How does a binder grip a surface where positive charges, polar amides and exposed backbone lie among small greasy patches? That is the problem at this site on a FaeA-like protein from Enterobacterales, approached here with a nanobody. All structures and outcomes come from computer prediction, with no experiment to confirm them.

Target: MAELKVTRRESLRLQHALLIALQQLAPSVTNNRLPPQTSWPSTRQLAMALDIGIYRARYLLLDMVRKNHVVVSNSAVNNSLRWFPIEKTIPSPADNSLPDKVINK

Starting nanobody: QVQLVESGGGLVQAGGSLRLSCVVSGSVSRIFNAGWYRQAPGKQRELVAAIASGGSTNYVDSVKGRFTISKDNAKKTVYLQMNSLKPEDTADYFCNLVIFSYETELVWGQGTQVTVSS

Predicted starting complex, target first:
């Protein structure tokens, strides 16, 4: 029980740090259009930013996808998974004209 | 093209209940994650509840035990059951969908207003 609590607390801390790193590294959304997926931060970039292993970063990022904090690219994008924070896709209040999708190119 | 249409908002007294629906129209993969977000006047839009393609759910602390997210894959609909409503739940509620296809797609709805009076 105590060991499980410490592991969960550390995982939540790392996920918060991953969100901060994503916010800093991800390109800005312009005209309510997602940037090309090739420009999204990679698992390696995020792992390096937090000084953690790539497999641990991927595990945590996939959990954040399940929690609807992060979106993941198709696995075929330059042989690496790419990640984008959902909060950065929220439509701008200054642009109430809805594009087809916030992610429409 | 995939579109989201939210419904079920309205005016309700504190302690009341509402059920929000988010209907997915258009051609969509069966594999998707969904979320409900809300935005009160002058505030940032925040996640309220999420449901993954496998059915696992996640909630912000302020709604745990009061709100339930669910989905009906046959009807292509995502629901938010809102019980024990409080005036601080007053906001525009937005459905969000993440569709896992050849290229991951993210779609927002236009929103439905929920007003909780004391």
């Amino acid at each position: 029980m105590a060991e499980l609590k410490v592991t969960r607390r550390e995982s939540l801390r790392l996920q918060h740090a991953l969100l901060i790193a994503l916010q800093q590294l991800a390109p800005s959304v312009t005209n309510n259009r997602l940037p090309p997926q090739t420009s999204w931060p990679s698992t390696r970039q995020l792992a390096m930013a937090l000084d953690i292993g790539i497999y641990r970063a991927r595990y945590l990022l996939l959990d954040m996808v399940r929690k609807n904090h992060v979106v993941v690219s198709n696995s075929a994008v330059n042989n690496s998974l790419r990640w984008f924070p959902i909060e950065k896709t929220i439509p701008s209040p200054a642009d109430n004209s809805l594009p087809d999708k916030v992610i429409n190119k | 093209q995939v579109q989201l249409v939210e419904s079920g908002g309205g005016l309700v007294q504190a302690g009341g209940s509402l059920r929000l629906s988010c209907v997915v129209s258009g051609s969509v993969s069966r594999i998707f994650n969904a979320g409900w977000y809300r935005q009160a006047p002058g505030k940032q839009r925040e996640l309220v509840a999420a449901i993954a393609s496998g059915g696992s759910t996640n909630y912000v602390d302020s709604v745990k035990g009061r709100f339930t997210i669910s989905k009906d894959n046959a009807k292509k609909t995502v629901y938010l059951q809102m019980n024990s409503l409080k005036p601080e739940d007053t906001a525009d509620y937005f459905c969000n969908l993440v569709i896992f296809s050849y290229e991951t797609e993210l779609v927002w709805g236009q929103g439905t207003q929920v007003t909780v009076s004391s």

Numbering runs sequentially along each chain, without an antibody scheme. Mutations are always in the binder, and the starting design is the first lead.

Would V98→I and T104→S loosen the binder's hold, given that V98 rests on target V71 and T104 grazes target Q37, V71, V72 and N74? Yes, predicted binding falls sharply. No reliable pose emerges, so neither mutation can be singled out.

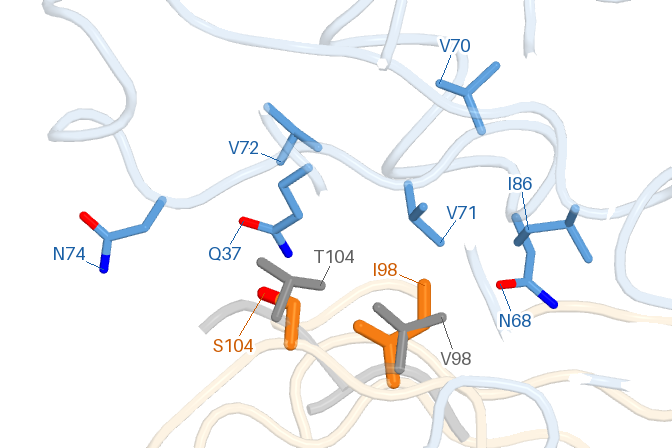
V98→I and T104→S on the lead's pose near target V71 and N74, with old side chains gray, new ones orange and target residues blue. Dashes in these pictures mark polar contacts in a single prediction; the text goes by what most predictions agree on, which may be fewer bonds.

G35 brushes target N68, and the backbone of Y102 hydrogen bonds to target N74; do G35→W and Y102→F improve on the current lead? No, predicted binding is far weaker. The complex is uncertain, but tryptophan may not fit where glycine sat.

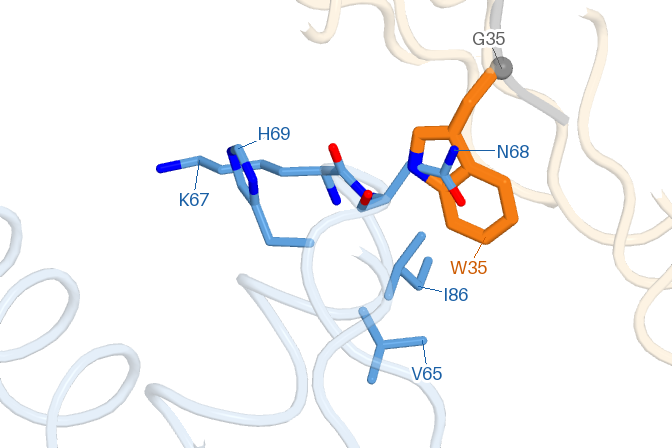
G35→W on the lead's pose near target N68 and I86.

Does N33→L, replacing a CDR1 residue hydrogen bonded to the backbone of target V65, leave affinity intact? No, predicted affinity drops steeply, with no dependable pose. Leucine cannot make that bond, suggesting that this position needs a polar side chain.

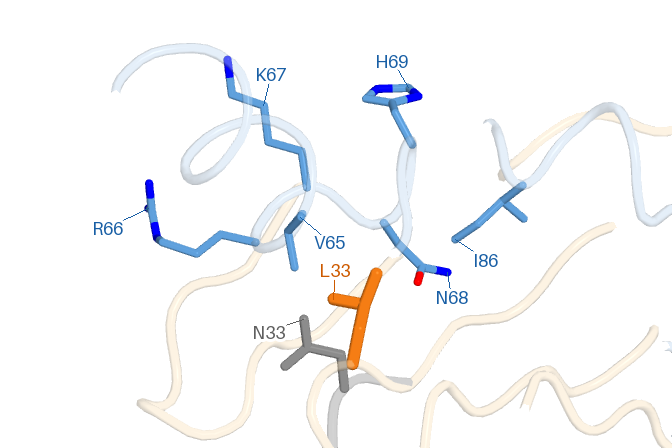
N33→L on the lead's pose near target V65 and N68.

How would binding shift with G54→D and S56→Y in CDR2, where G54 has no steady contact and S56 hydrogen bonds to target R66? It is predicted to strengthen, and this pair enters the lead. D54 forms a salt bridge with R66 while Y56 lies against it. An opposite charge and an aromatic face both suit arginine, though their shares are unknown.

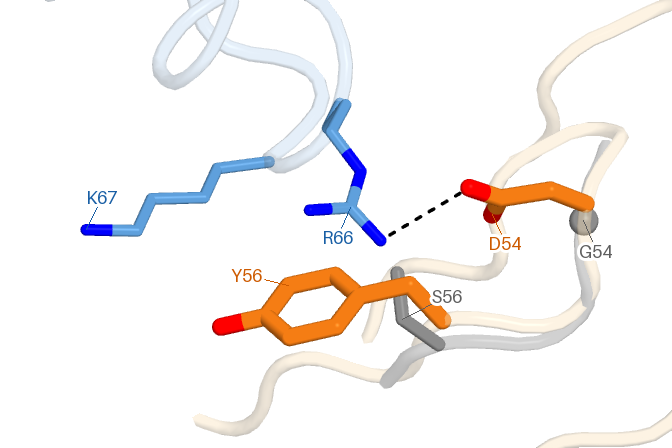
G54→D and S56→Y beside target R66 and K67.

Are G35→M, beside target N68, and Y102→F, at the backbone bond to target N74, bad news for binding? Yes, predicted binding suffers badly. No trustworthy pose forms, and even flexible methionine may be too large here, although Y102→F again clouds the cause.

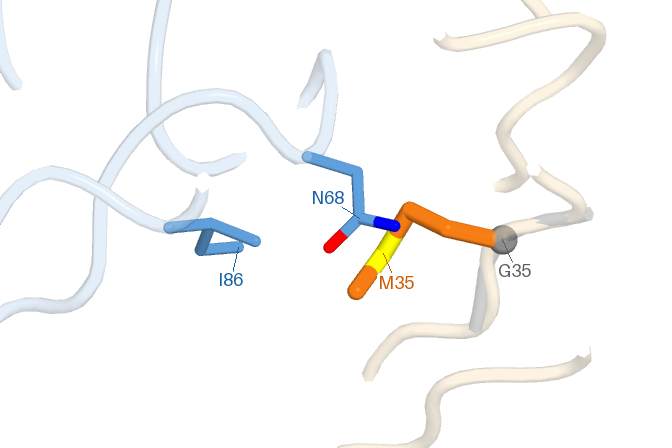
G35→M on the lead's pose near target N68 and I86.

What follows from T104→V, where threonine lightly touches target Q37 and V71 through N74? Predicted binding is about the same, and the lead stands. V104 packs against V71, S73 and N74 and bonds to N74 through its backbone. A side chain of similar shape apparently serves without the hydroxyl.

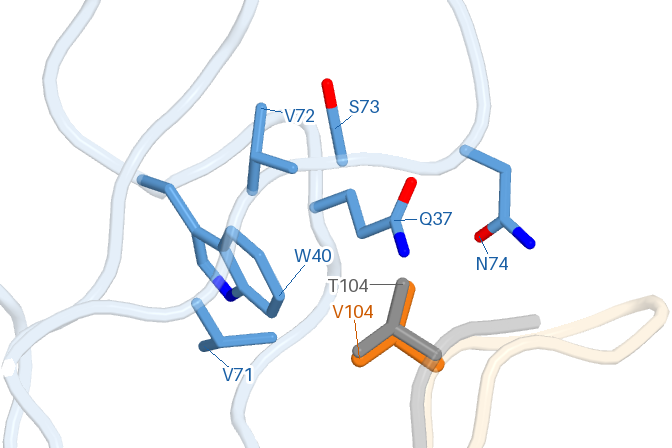
T104→V beside target V71, S73 and N74.

Would Y56→D and T104→D compromise the hold, with Y56 lying on target R66 and T104 skimming the V71 to N74 stretch? Yes, severely, by prediction. No credible pose remains; lost aromatic packing or a charge beside the target's valines could be responsible.

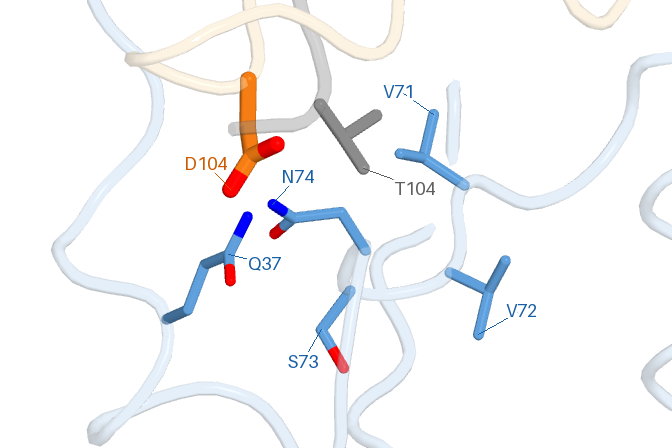
T104→D on the lead's pose near target V71, V72 and N74.

Compared with the current lead, where N58 packs against target K67 and T104 grazes target N74 and its neighbors, do N58→E and T104→I bind better? No, predicted binding is on a par, and neither is kept. E58 hardly reaches K67, so no salt bridge results. I104 packs against N74 and binder Y37 gains a bond to target N68, perhaps offsetting the loss of binder Y102's bond to N74.

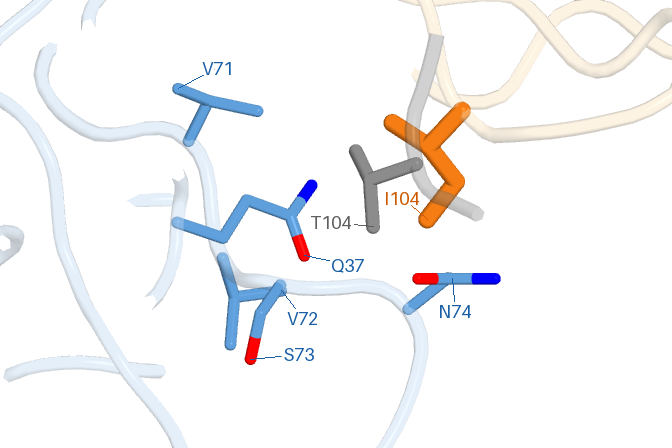
T104→I beside target V71 and N74.

Does affinity survive A34→V and N58→V, when A34 just touches target N68 and N58 leans on target K67? No, predicted affinity drops. V58 still meets K67, but V34 has no steady contact. Despite new contacts elsewhere, binder N96 loses its bond to N68 and binder W108 leaves target I86, which may explain the decline.

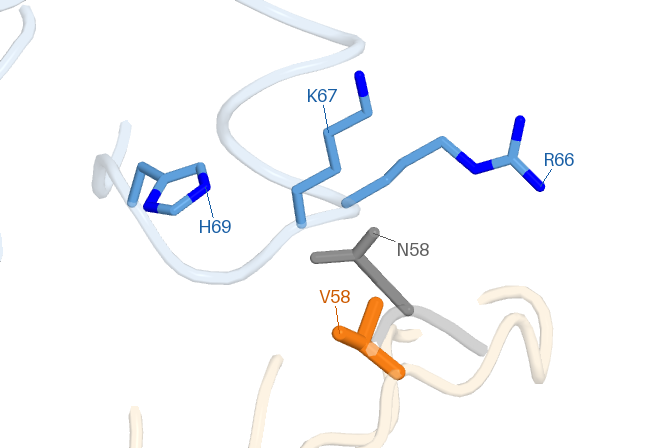
N58→V beside target K67 and H69.

How would G35→Q, next to target N68, and Y102→S, whose backbone meets target N74, shift binding? It is predicted to weaken greatly, with no convincing pose. A polar replacement for G35 does no better in this pairing, which hints at a problem of space.

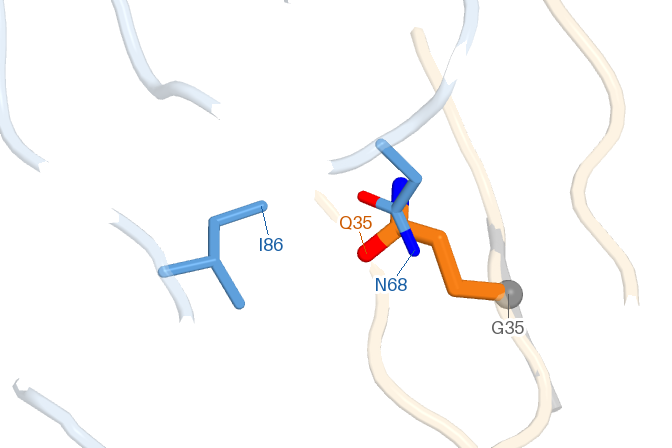
G35→Q on the lead's pose near target N68 and I86.

Is there harm in Y102→P and T104→V, which replace a backbone bond and a glancing contact at target N74? No, predicted binding is about level, and the lead stays. Proline lacks a backbone NH and only brushes N74, but V104 and binder F100 pack there. Tyrosine seems dispensable, casting more suspicion on the G35 mutations in earlier pairs.

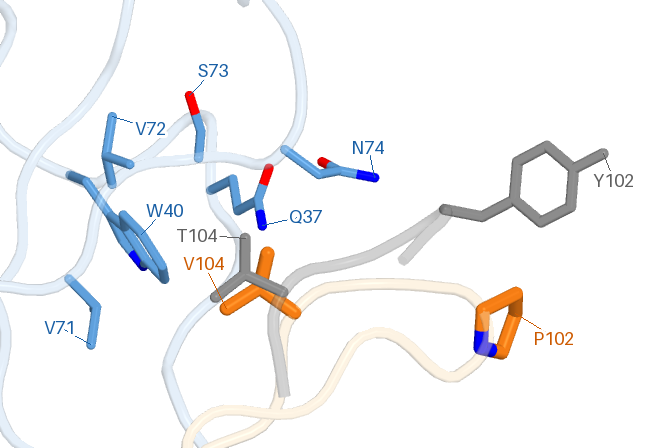
Y102→P and T104→V near target S73 and N74.

What is the consequence of N33→S and F100→S, where N33 bonds to target V65's backbone and F100 has no steady contact? Predicted binding is enhanced, and both join the lead. S33 and binder Y37 gain hydrogen bonds to target N68, while S100 bonds to target N74. Small hydroxyl side chains plausibly suit these amides, but neither serine is tested alone.

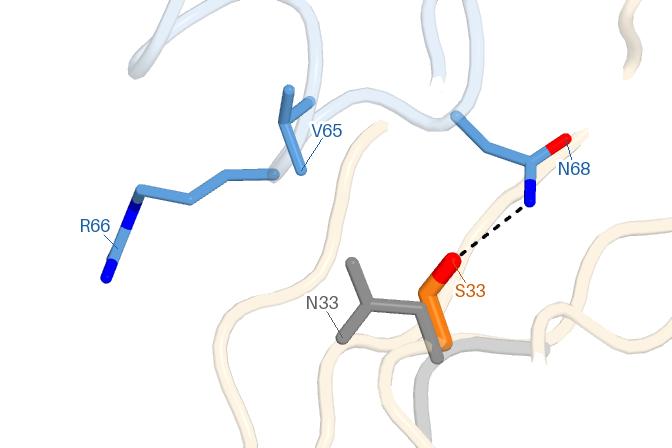
N33→S beside target V65, R66 and N68.

Would F32→Q, at a CDR1 position without steady target contact, weaken the hold? No, the hold is predicted to tighten, and Q32 joins the lead. It packs against target V65 and hydrogen bonds to the backbone of target V72, which phenylalanine's ring cannot do and which probably helps. Binder T104 also trades some bonds to target N74 for bonds to target Q37.

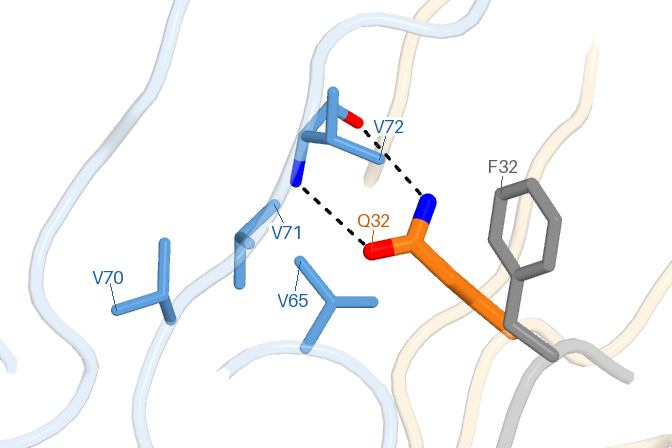
F32→Q beside target V65 and V72.

Do S33→N and A34→L improve on the current lead, in which S33 bonds to target N68 and A34 grazes it? No, predicted binding declines sharply. N33 keeps the bond, but binder L34 makes no steady contact, binder N96 loses N68, and CDR2 loses some packing on target R66 and K67. As with valine earlier, bulk at 34 may disturb its neighbors, though undoing S33 could also count.

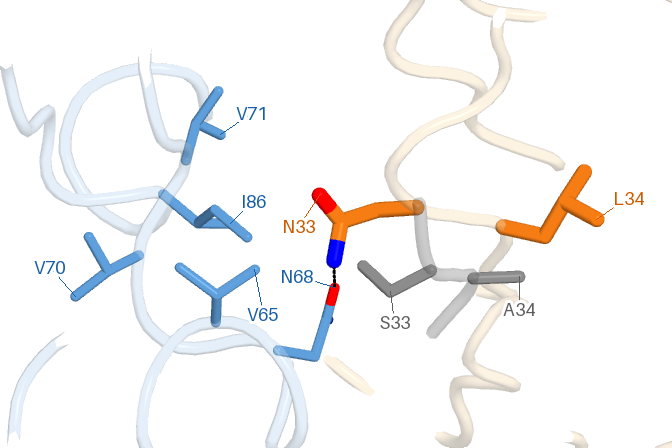
S33→N and A34→L near target V65 and N68.

Is affinity preserved with G35→I and L106→F, where G35 borders target N68 and L106 packs against target L34 and T89? No, predicted affinity plunges and the pose is unresolved. Crowding at 35 is again plausible, leaving phenylalanine's own effect unknown.

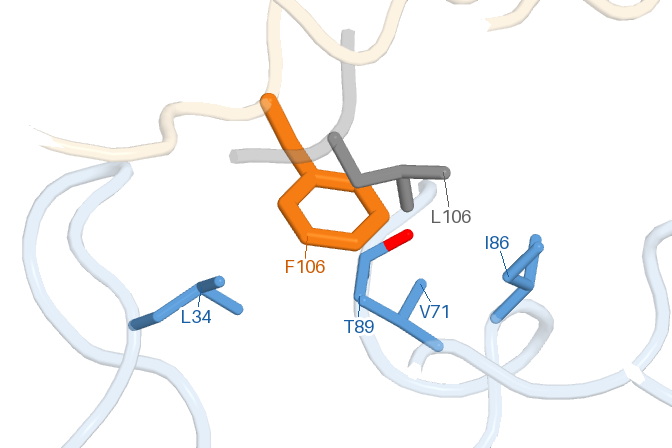
L106→F on the lead's pose near target L34 and T89.

How would binding respond to N58→F and V98→F, at residues resting on target K67 and V71 respectively? It is predicted to weaken. Both rings keep those partners, but the binder shifts and, while gaining other contacts, loses the Q32 bond to target V72 and the S33 bond to target N68. Added bulk may push it out of register.

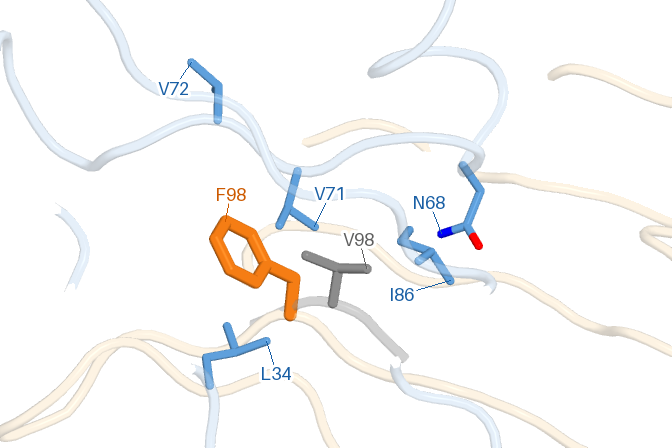
V98→F beside target V71 and I86.

Do S101→L and T104→N spell trouble, when S101's backbone bonds to target N74 and T104 bonds to target Q37, V72 and N74 while touching V71? Yes, predicted binding suffers heavily. The pose moves, L101 only skims N74, N104 keeps just the V72 backbone bond, and binder Q32 loses its own. The CDR3 bonding network seems to unravel, through either mutation or both.

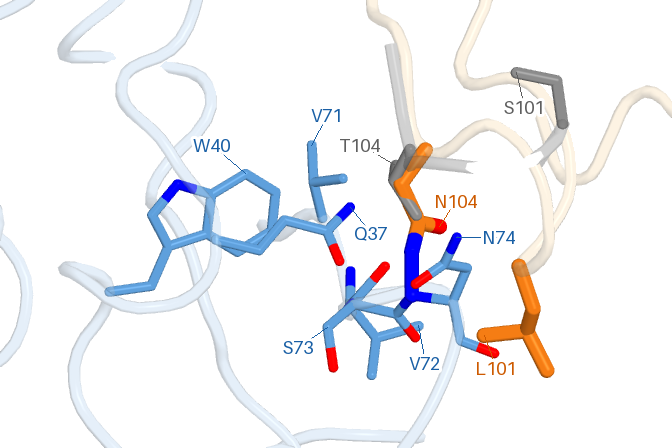
S101→L and T104→N near target Q37, V72 and N74.

The best design carries F32→Q, N33→S, G54→D, S56→Y and F100→S, and is predicted to bind far better than the start, with a confidently modelled interface.

Final nanobody: QVQLVESGGGLVQAGGSLRLSCVVSGSVSRIQSAGWYRQAPGKQRELVAAIASDGYTNYVDSVKGRFTISKDNAKKTVYLQMNSLKPEDTADYFCNLVISSYETELVWGQGTQVTVSS

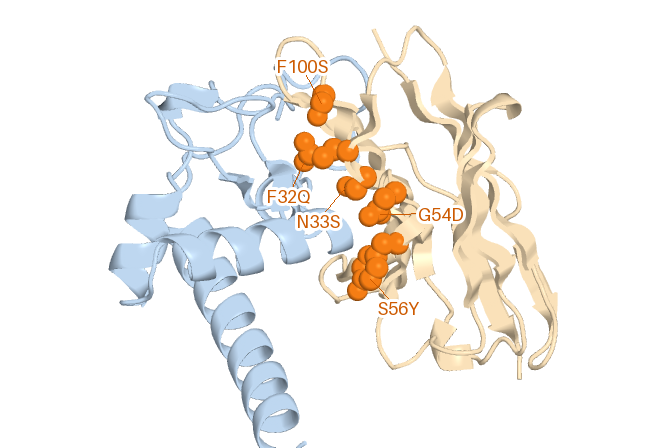
The final complex, with the target pale blue, the binder pale orange and mutated side chains as orange spheres.

What, then, does this target want? The predictions favor hydrogen bonding partners: binder Q32 for the backbone of target V72, and binder S33, Y37 and N96 for target N68. Target R66 suits the acidic and aromatic pair D54 and Y56. In CDR3, the backbones of 101 and 102 meet target N74, and T104 bonds to target Q37, V72 and N74, although valine or isoleucine is tolerated there in an earlier lead. Nonpolar packing comes from binder V98 on target V71, L106 on target L34 and T89, and W108 on target I86 and I90.

The predictions disfavor leucine at binder position 33. From paired mutations only, they also argue against enlarging binder A34, G35 or V98, and against giving up the branched shape at 104.